# Tuning a nanobody against a DUF3489 domain-containing protein

The target is a DUF3489 domain-containing protein, possibly just one domain of it: MPPRNPTQDELLALLDKLPCGGTAQELVTGLACSGTKLKQLLVPLIVAGEVFSEPIRHPATGKPTNVFKRKRND

The starting nanobody, numbered sequentially along its chain: DVQLQASGGGSVQAGGSLRLSCVASQNIRDDDIAGWYRQVPGSQRERVALIAFDISHYAGSVEGRFTISRDNAKNSIYLQMNNLKPEDSAVYYCRAQIYGDYWGQGTQVTVSS

Modelled complex:
């Protein structure tokens, strides 16, 4: 089945529901898109300062990983 | 604690090339965000290039002339700077988000007309 082609607004809306952020794989799953498409949406948002990353220890594997979070102005 | 060591700066004539290197004391992962910044005295530090995953982004003033790259086997980030102009003269800093947000100490680039 072909992956969806989500927009940056859809990615931002997903991140709004994830106050602790999401890993790249979690965002791929949530958007039902390819990893390549997710990266194409994410990098411009990181450049713009709308999205940032935070390192965590992955709860399932114990290995370090990055979560991506939407910048909040509160 | 992560250490970033920047090197490769120097003096060059306009039109010349330099290659900057930044070696990290820990592994750099594909989803780590890394970049090169530059600062002229009296100005804010500006982003020159950013790399995350397999995607690179450049400031408009350097696009087409500069190339950021990463060699994970060497824990290194590079900036190839071609067709250098006097306005590229600055201290260049690498930045990497590897279990935290870290900066190199800077390397001076001076381009003479």
């Amino acid at each position: 089945m072909p992956p969806r082609n989500p927009t940056q607004d859809e990615l931002l809306a997903l991140l709004d529901k994830l106050p602790c952020g999401g890993t790249a794989q979690e965002l791929v799953t949530g958007l039902a898109c390819s990893g390549t498409k997710l990266k194409q949406l994410l990098v411009p948002l990181i450049v713009a300062g709308e999205v940032f990353s935070e390192p965590i220890r992955h709860p399932a594997t114990g290995k370090p990983t990055n979560v991506f979070k939407r910048k909040r102005n509160d | 604690d992560v250490q970033l060591q920047a090197s490769g700066g120097g003096s060059v004539q306009a039109g010349g090339s330099l290659r900057l290197s930044c070696v990290a004391s820990q592994n750099i992962r594909d989803d780590d965000i890394a970049g090169w910044y530059r600062q002229v005295p009296g100005s804010q530090r500006e982003r020159v290039a950013l790399i995350a995953f397999d995607i690179s982004h450049y400031a408009g003033s350097v696009e087409g002339r500069f190339t950021i790259s990463r060699d994970n086997a060497k824990n290194s980030i590079y900036l190839q700077m071609n067709n250098l102009k006097p306005e590229d003269s600055a201290v260049y800093y690498c930045r990497a988000q590897i279990y935290g947000d870290y900066w190199g100490q800077g390397t001076q680039v001076t381009v003479s007309s």

All structures and binding effects described here are computed, not measured.

## Contacts across the binding loops

The first mutant carries F53→L in the binder's CDR2 loop. Basically, this pushes predicted binding sharply downward. F53 rests against the target's K39, L42 and F68, whereas the leucine version cannot be placed on the target with confidence. Leucine is also hydrophobic, so the ring's size or flat shape probably matters. The starting design remains the incumbent, the best design so far and the basis for the next mutant.

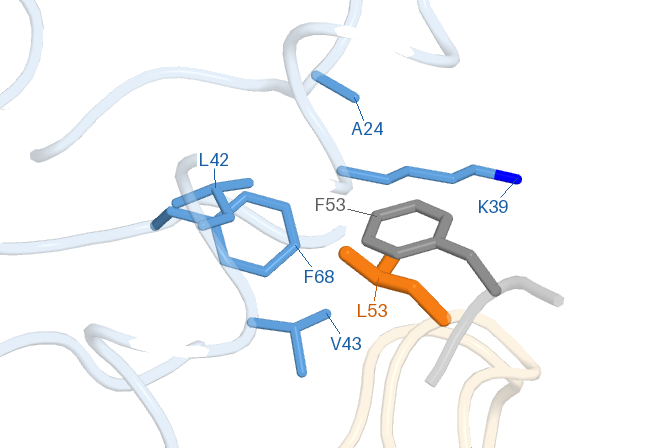
F53→L, with the old side chain in gray, the new one in orange, and target residues A24, K39, L42, V43 and F68 in blue. Only one of the repeated predictions is pictured each time, with dashes for its possible hydrogen bonds; the discussion ignores those that don't recur across predictions.

For the D31→E mutant in CDR1, predicted affinity declines. D31 hydrogen-bonds to the target's N66 through both backbone and side chain. Glutamate still touches N66 but loses those bonds, and a new contact between the binder's Y99 and the target's P55 does not compensate. The charge is unchanged, which suggests that length is the problem. D31 stays.

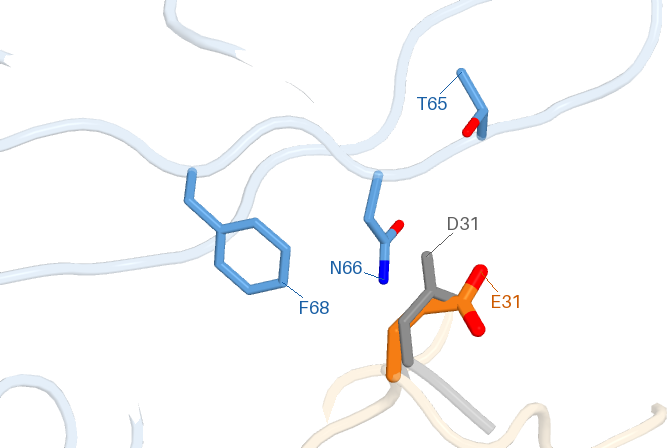
D31→E beside target residues T65, N66 and F68.

After Y99→Q in CDR3, the binder is predicted to hold the target more tightly than the incumbent does. Both side chains lie against the target's P64, so the contacts do not explain the gain, though the aromatic ring appears dispensable. Q99 is carried forward.

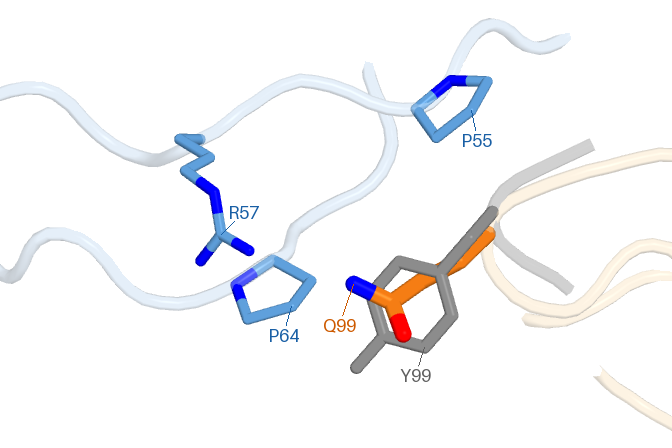
Y99→Q near target residues P55, R57 and P64.

## CDR1 and CDR2 at the target's helix and strands

Together, D30→E in CDR1 and A52→V in CDR2 push modelled binding upward. D30 has no steady partner, but the longer E30 forms a salt bridge with the target's K39. A52 only grazes the target's V43, while the bulkier valine settles against it. Either the charge pairing or the hydrophobic contact could account for the gain, and both mutations join the incumbent.

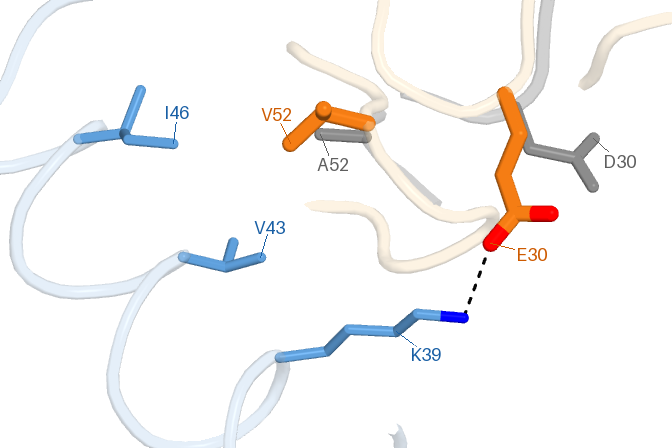
D30→E and A52→V with target residues K39, V43 and I46.

For D31→G, computed affinity falls steeply. The incumbent's D31 is hydrogen-bonded to the target's N66, but with glycine no reliable complex emerges. Glycine removes the side chain and frees the backbone, either of which could undo that bonding. The mutation is dropped.

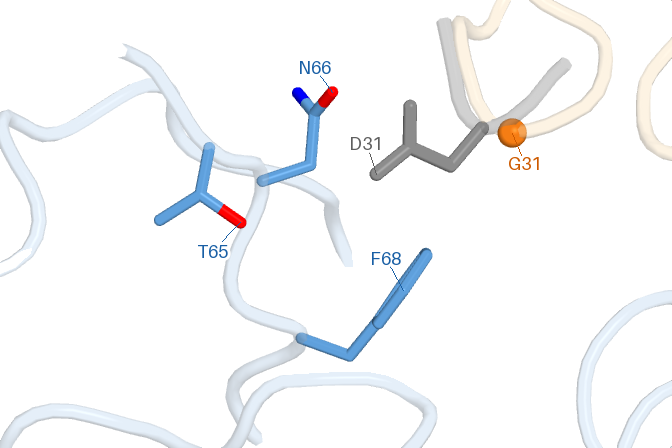
D31→G beside target residues T65, N66 and F68.

After E30→D with D31→Q, the binder is expected to grip far more loosely than the incumbent. The original residues engage the target's K39 and N66, respectively, and the mutant has no dependable placement. Shortening one side chain while lengthening and neutralizing its neighbor may disturb both links, but the effects cannot be separated. Neither is kept.

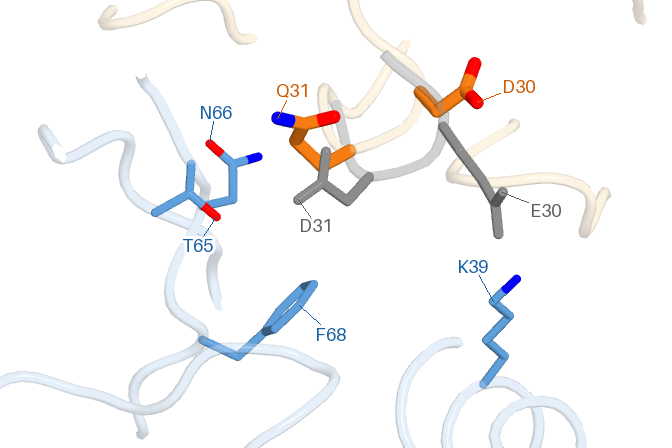
E30→D and D31→Q with target residues K39, T65, N66 and F68.

D32→A, also in CDR1, drives predicted binding far downward. Aspartate hydrogen-bonds to the target's N66, while alanine merely brushes the target's S53. Elsewhere, the binder's E30 loses its salt bridge and its F53 leaves the target's A24 and L42. New contacts form, a backbone hydrogen bond from binder D31 to target S53 and packing of binder V52 against target I46, but they do not make up the loss. D32 seems to help align the wider interface, and it stays.

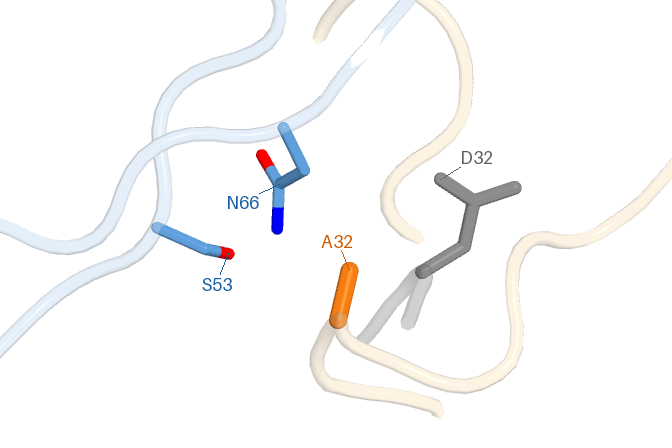
D32→A near target residues S53 and N66.

For the mutant combining R29→K in CDR1 with F53→L, modelled affinity drops heavily. In the incumbent, R29 only skims the target's P64, while F53 nestles among the target's A24, K39, L42 and F68. The mutant yields no trustworthy arrangement. F53→L fares badly alone, so this says little about lysine at 29, and both are discarded.

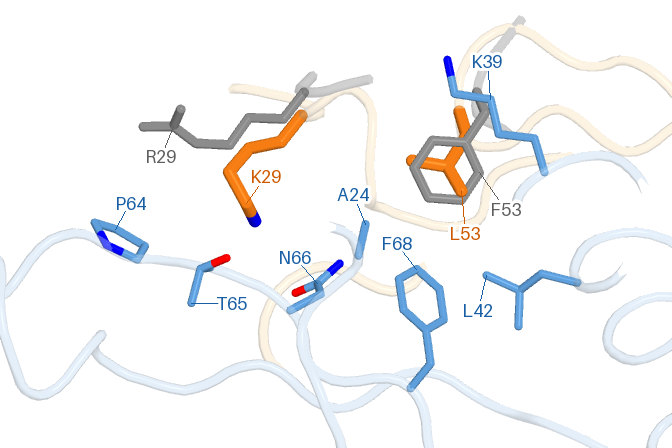
R29→K and F53→L with target residues including A24, K39, L42, P64 and F68.

After I33→H in CDR1, the predicted hold is much looser than the incumbent's. I33 makes a hydrophobic contact with I46 on the target's helix, and with histidine the binder's position becomes uncertain. A polar ring is probably a poor partner for that nonpolar side chain, and I33 is retained.

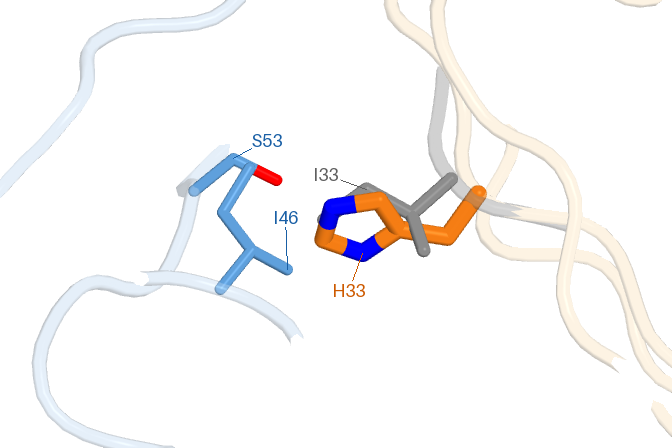
I33→H beside target residues I46 and S53.

Basically, V52→Y sends computed binding steeply downward. Valine fits against the target's V43, while tyrosine leaves no convincing bound structure. Since both alanine and valine are accommodated, the likely cause is a ring too large for the space. V52 remains.

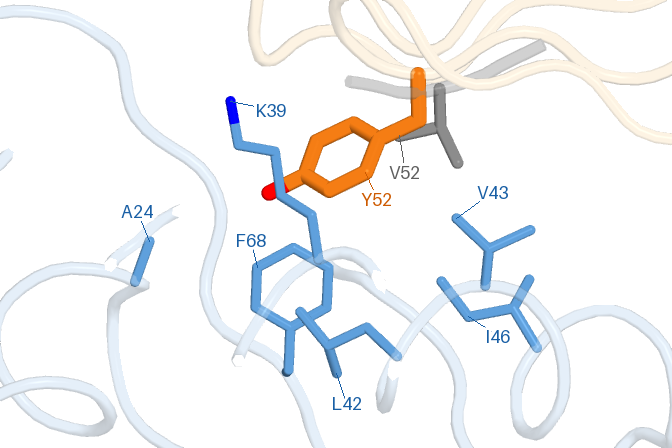
V52→Y among target residues A24, K39, L42, V43, I46 and F68.

## The rim and center of the interface

For the Y58→E mutant in CDR2, predicted affinity improves. Neither residue touches the target steadily, so direct contacts offer no explanation. A longer-range attraction to the target's lysines and arginines is conceivable, but that is a guess. E58 enters the incumbent.

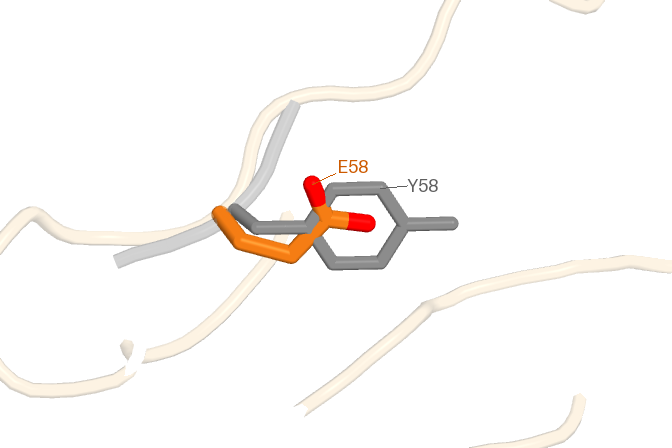
Y58→E, with no target residue close enough to be drawn.

After D32→N, the modelled grip is far weaker than the incumbent's. The hydrogen bond to the target's N66 fades to a glancing touch, and the binder's D31 loses contact with the target's F68. Asparagine is nearly the same size as aspartate, so this result and the alanine mutant both point to a need for the carboxylate. D32 is kept.

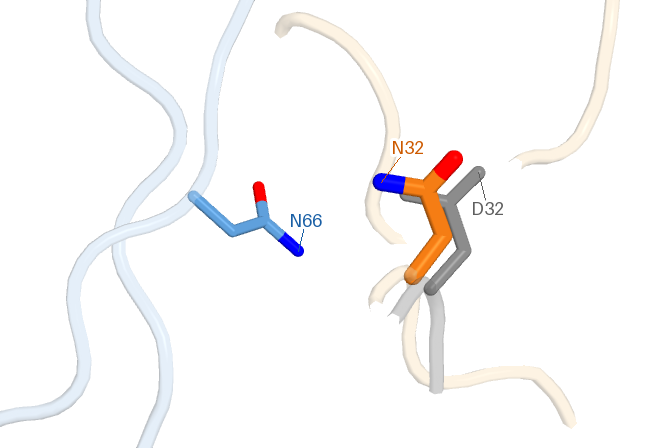
D32→N beside target residue N66.

F53→L, now made alone on the current incumbent, pushes predicted binding far downward. This time leucine has a defined position against the target's K39 and V43, but it misses A24, L42 and F68, which phenylalanine reaches. The ring apparently spans the gap between the target's helix and strand in a way leucine cannot. F53 stays.

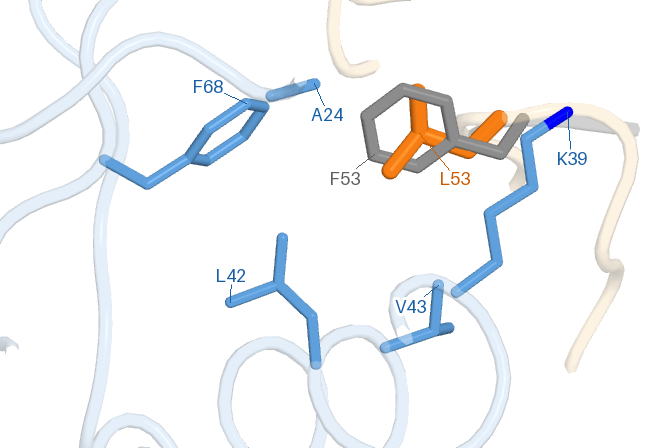
F53→L among target residues A24, K39, L42, V43 and F68.

For G100→K in CDR3, computed affinity declines. Glycine lightly touches the target's P55, and lysine finds no steady partner. The binder's Q97 gains a hydrogen bond to the backbone of target S53, but its D31, I33 and Q99 lose their respective contacts with target F68, I46 and P64. A long side chain here may reshape the loop and shift the binder. The incumbent stands.

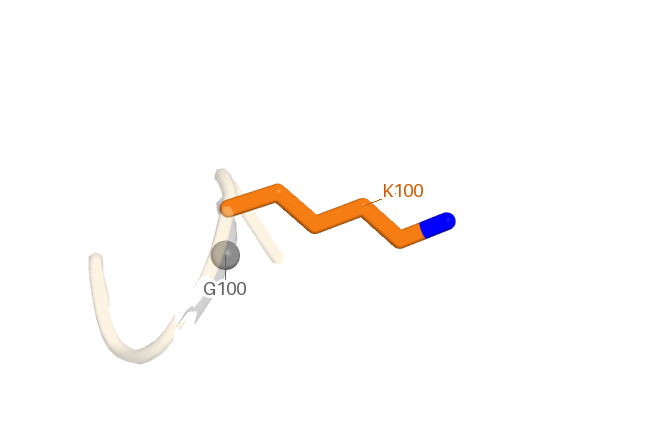
G100→K, with no target residue near enough to be shown.

After D31→T with F53→A, the binder is predicted to hold on much more loosely, and it sits differently on the target. T31 touches the target's S53, E54, P55 and N66 without aspartate's hydrogen bonds to N66. A53 meets target N66 in place of the largely hydrophobic patch that phenylalanine covers. Either mutation could cause the rearrangement, and neither is carried forward.

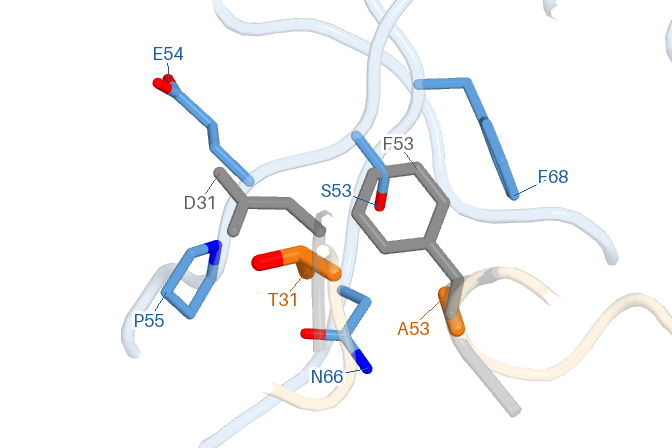
D31→T and F53→A, with the old binder laid onto the new pose beside target residues S53, E54, P55, N66 and F68.

## Around the target's I46 and V47

I33→N in CDR1 with H57→L in CDR2 pushes modelled binding strongly downward. The incumbent's I33 and H57 lean on the target's I46 and V47, respectively, while the mutant cannot be positioned reliably. A polar amide plausibly suits I46 poorly, but leucine's share in the result is unknown. Both are dropped.

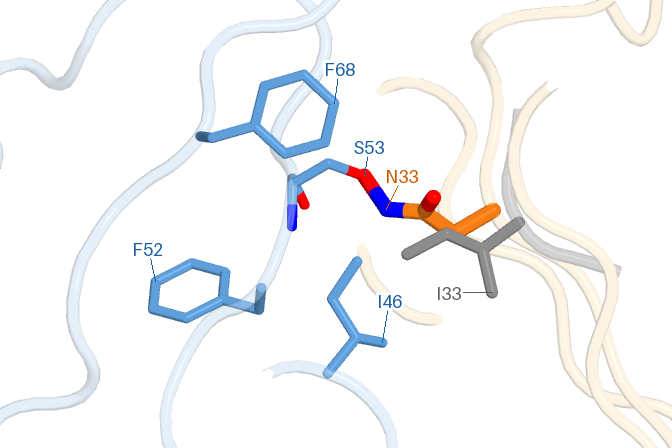
I33→N near target residues I46, F52, S53 and F68.

For the I33→V mutant, predicted affinity declines. Valine, one carbon smaller, loses the contact with the target's I46 and only grazes the target's S53. Hydrophobic character alone seems insufficient without isoleucine's reach, and I33 stays.

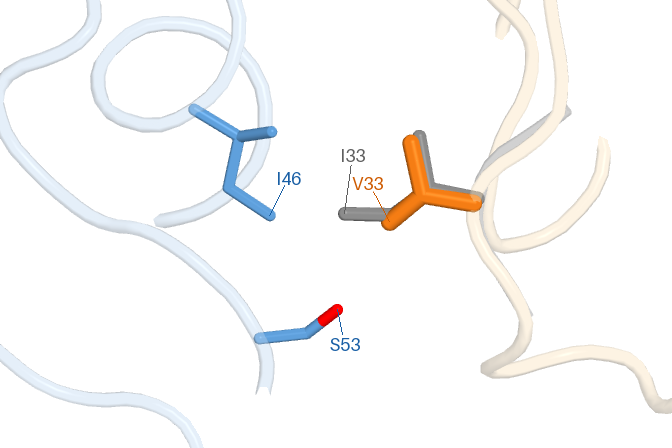
I33→V beside target residues I46 and S53.

## What the target wants from a binder

The best design carries D30→E, A52→V, Y58→E and Y99→Q, and is predicted to bind far better than the start, with a confidently modelled interface.

Its sequence: DVQLQASGGGSVQAGGSLRLSCVASQNIREDDIAGWYRQVPGSQRERVALIVFDISHEAGSVEGRFTISRDNAKNSIYLQMNNLKPEDSAVYYCRAQIQGDYWGQGTQVTVSS

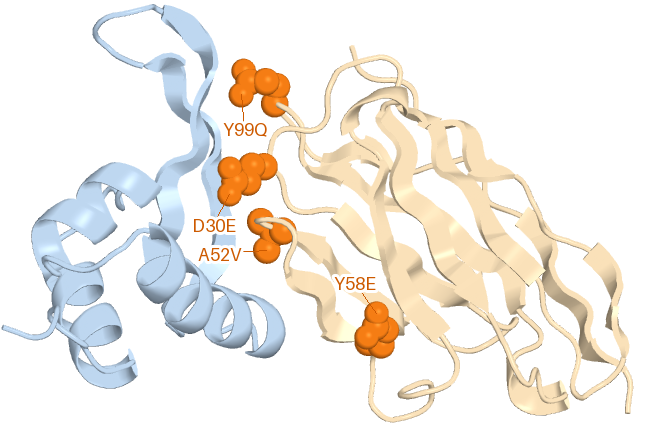
The whole final complex, with the target in pale blue, the binder in pale orange, and side chains that differ from the start as orange spheres.

The predictions favor aspartates at binder positions 31 and 32, hydrogen-bonded to the target's N66. Beside this polar anchor they favor closely fitted hydrophobic residues: phenylalanine at 53 against target A24, K39, L42 and F68, and isoleucine at 33 against target I46. Glutamate at 30 and valine at 52 are favored as a pair, reaching target K39 and V43. Glutamate at 58 and glutamine at 99 also help, for reasons the contacts leave open.

The binder's R29 meets target P64, its I55 meets target K39 and V43, and its H57 and framework R47 meet target V47. None of these is mutated alone, so their preferences remain unknown.

The predictions argue against lengthening or removing the side chain at 31, neutralizing 32, making 33 smaller or polar, removing the ring at 53, or placing a large ring at 52 or lysine at 100. At the central positions, even conservative substitutions weaken predicted binding.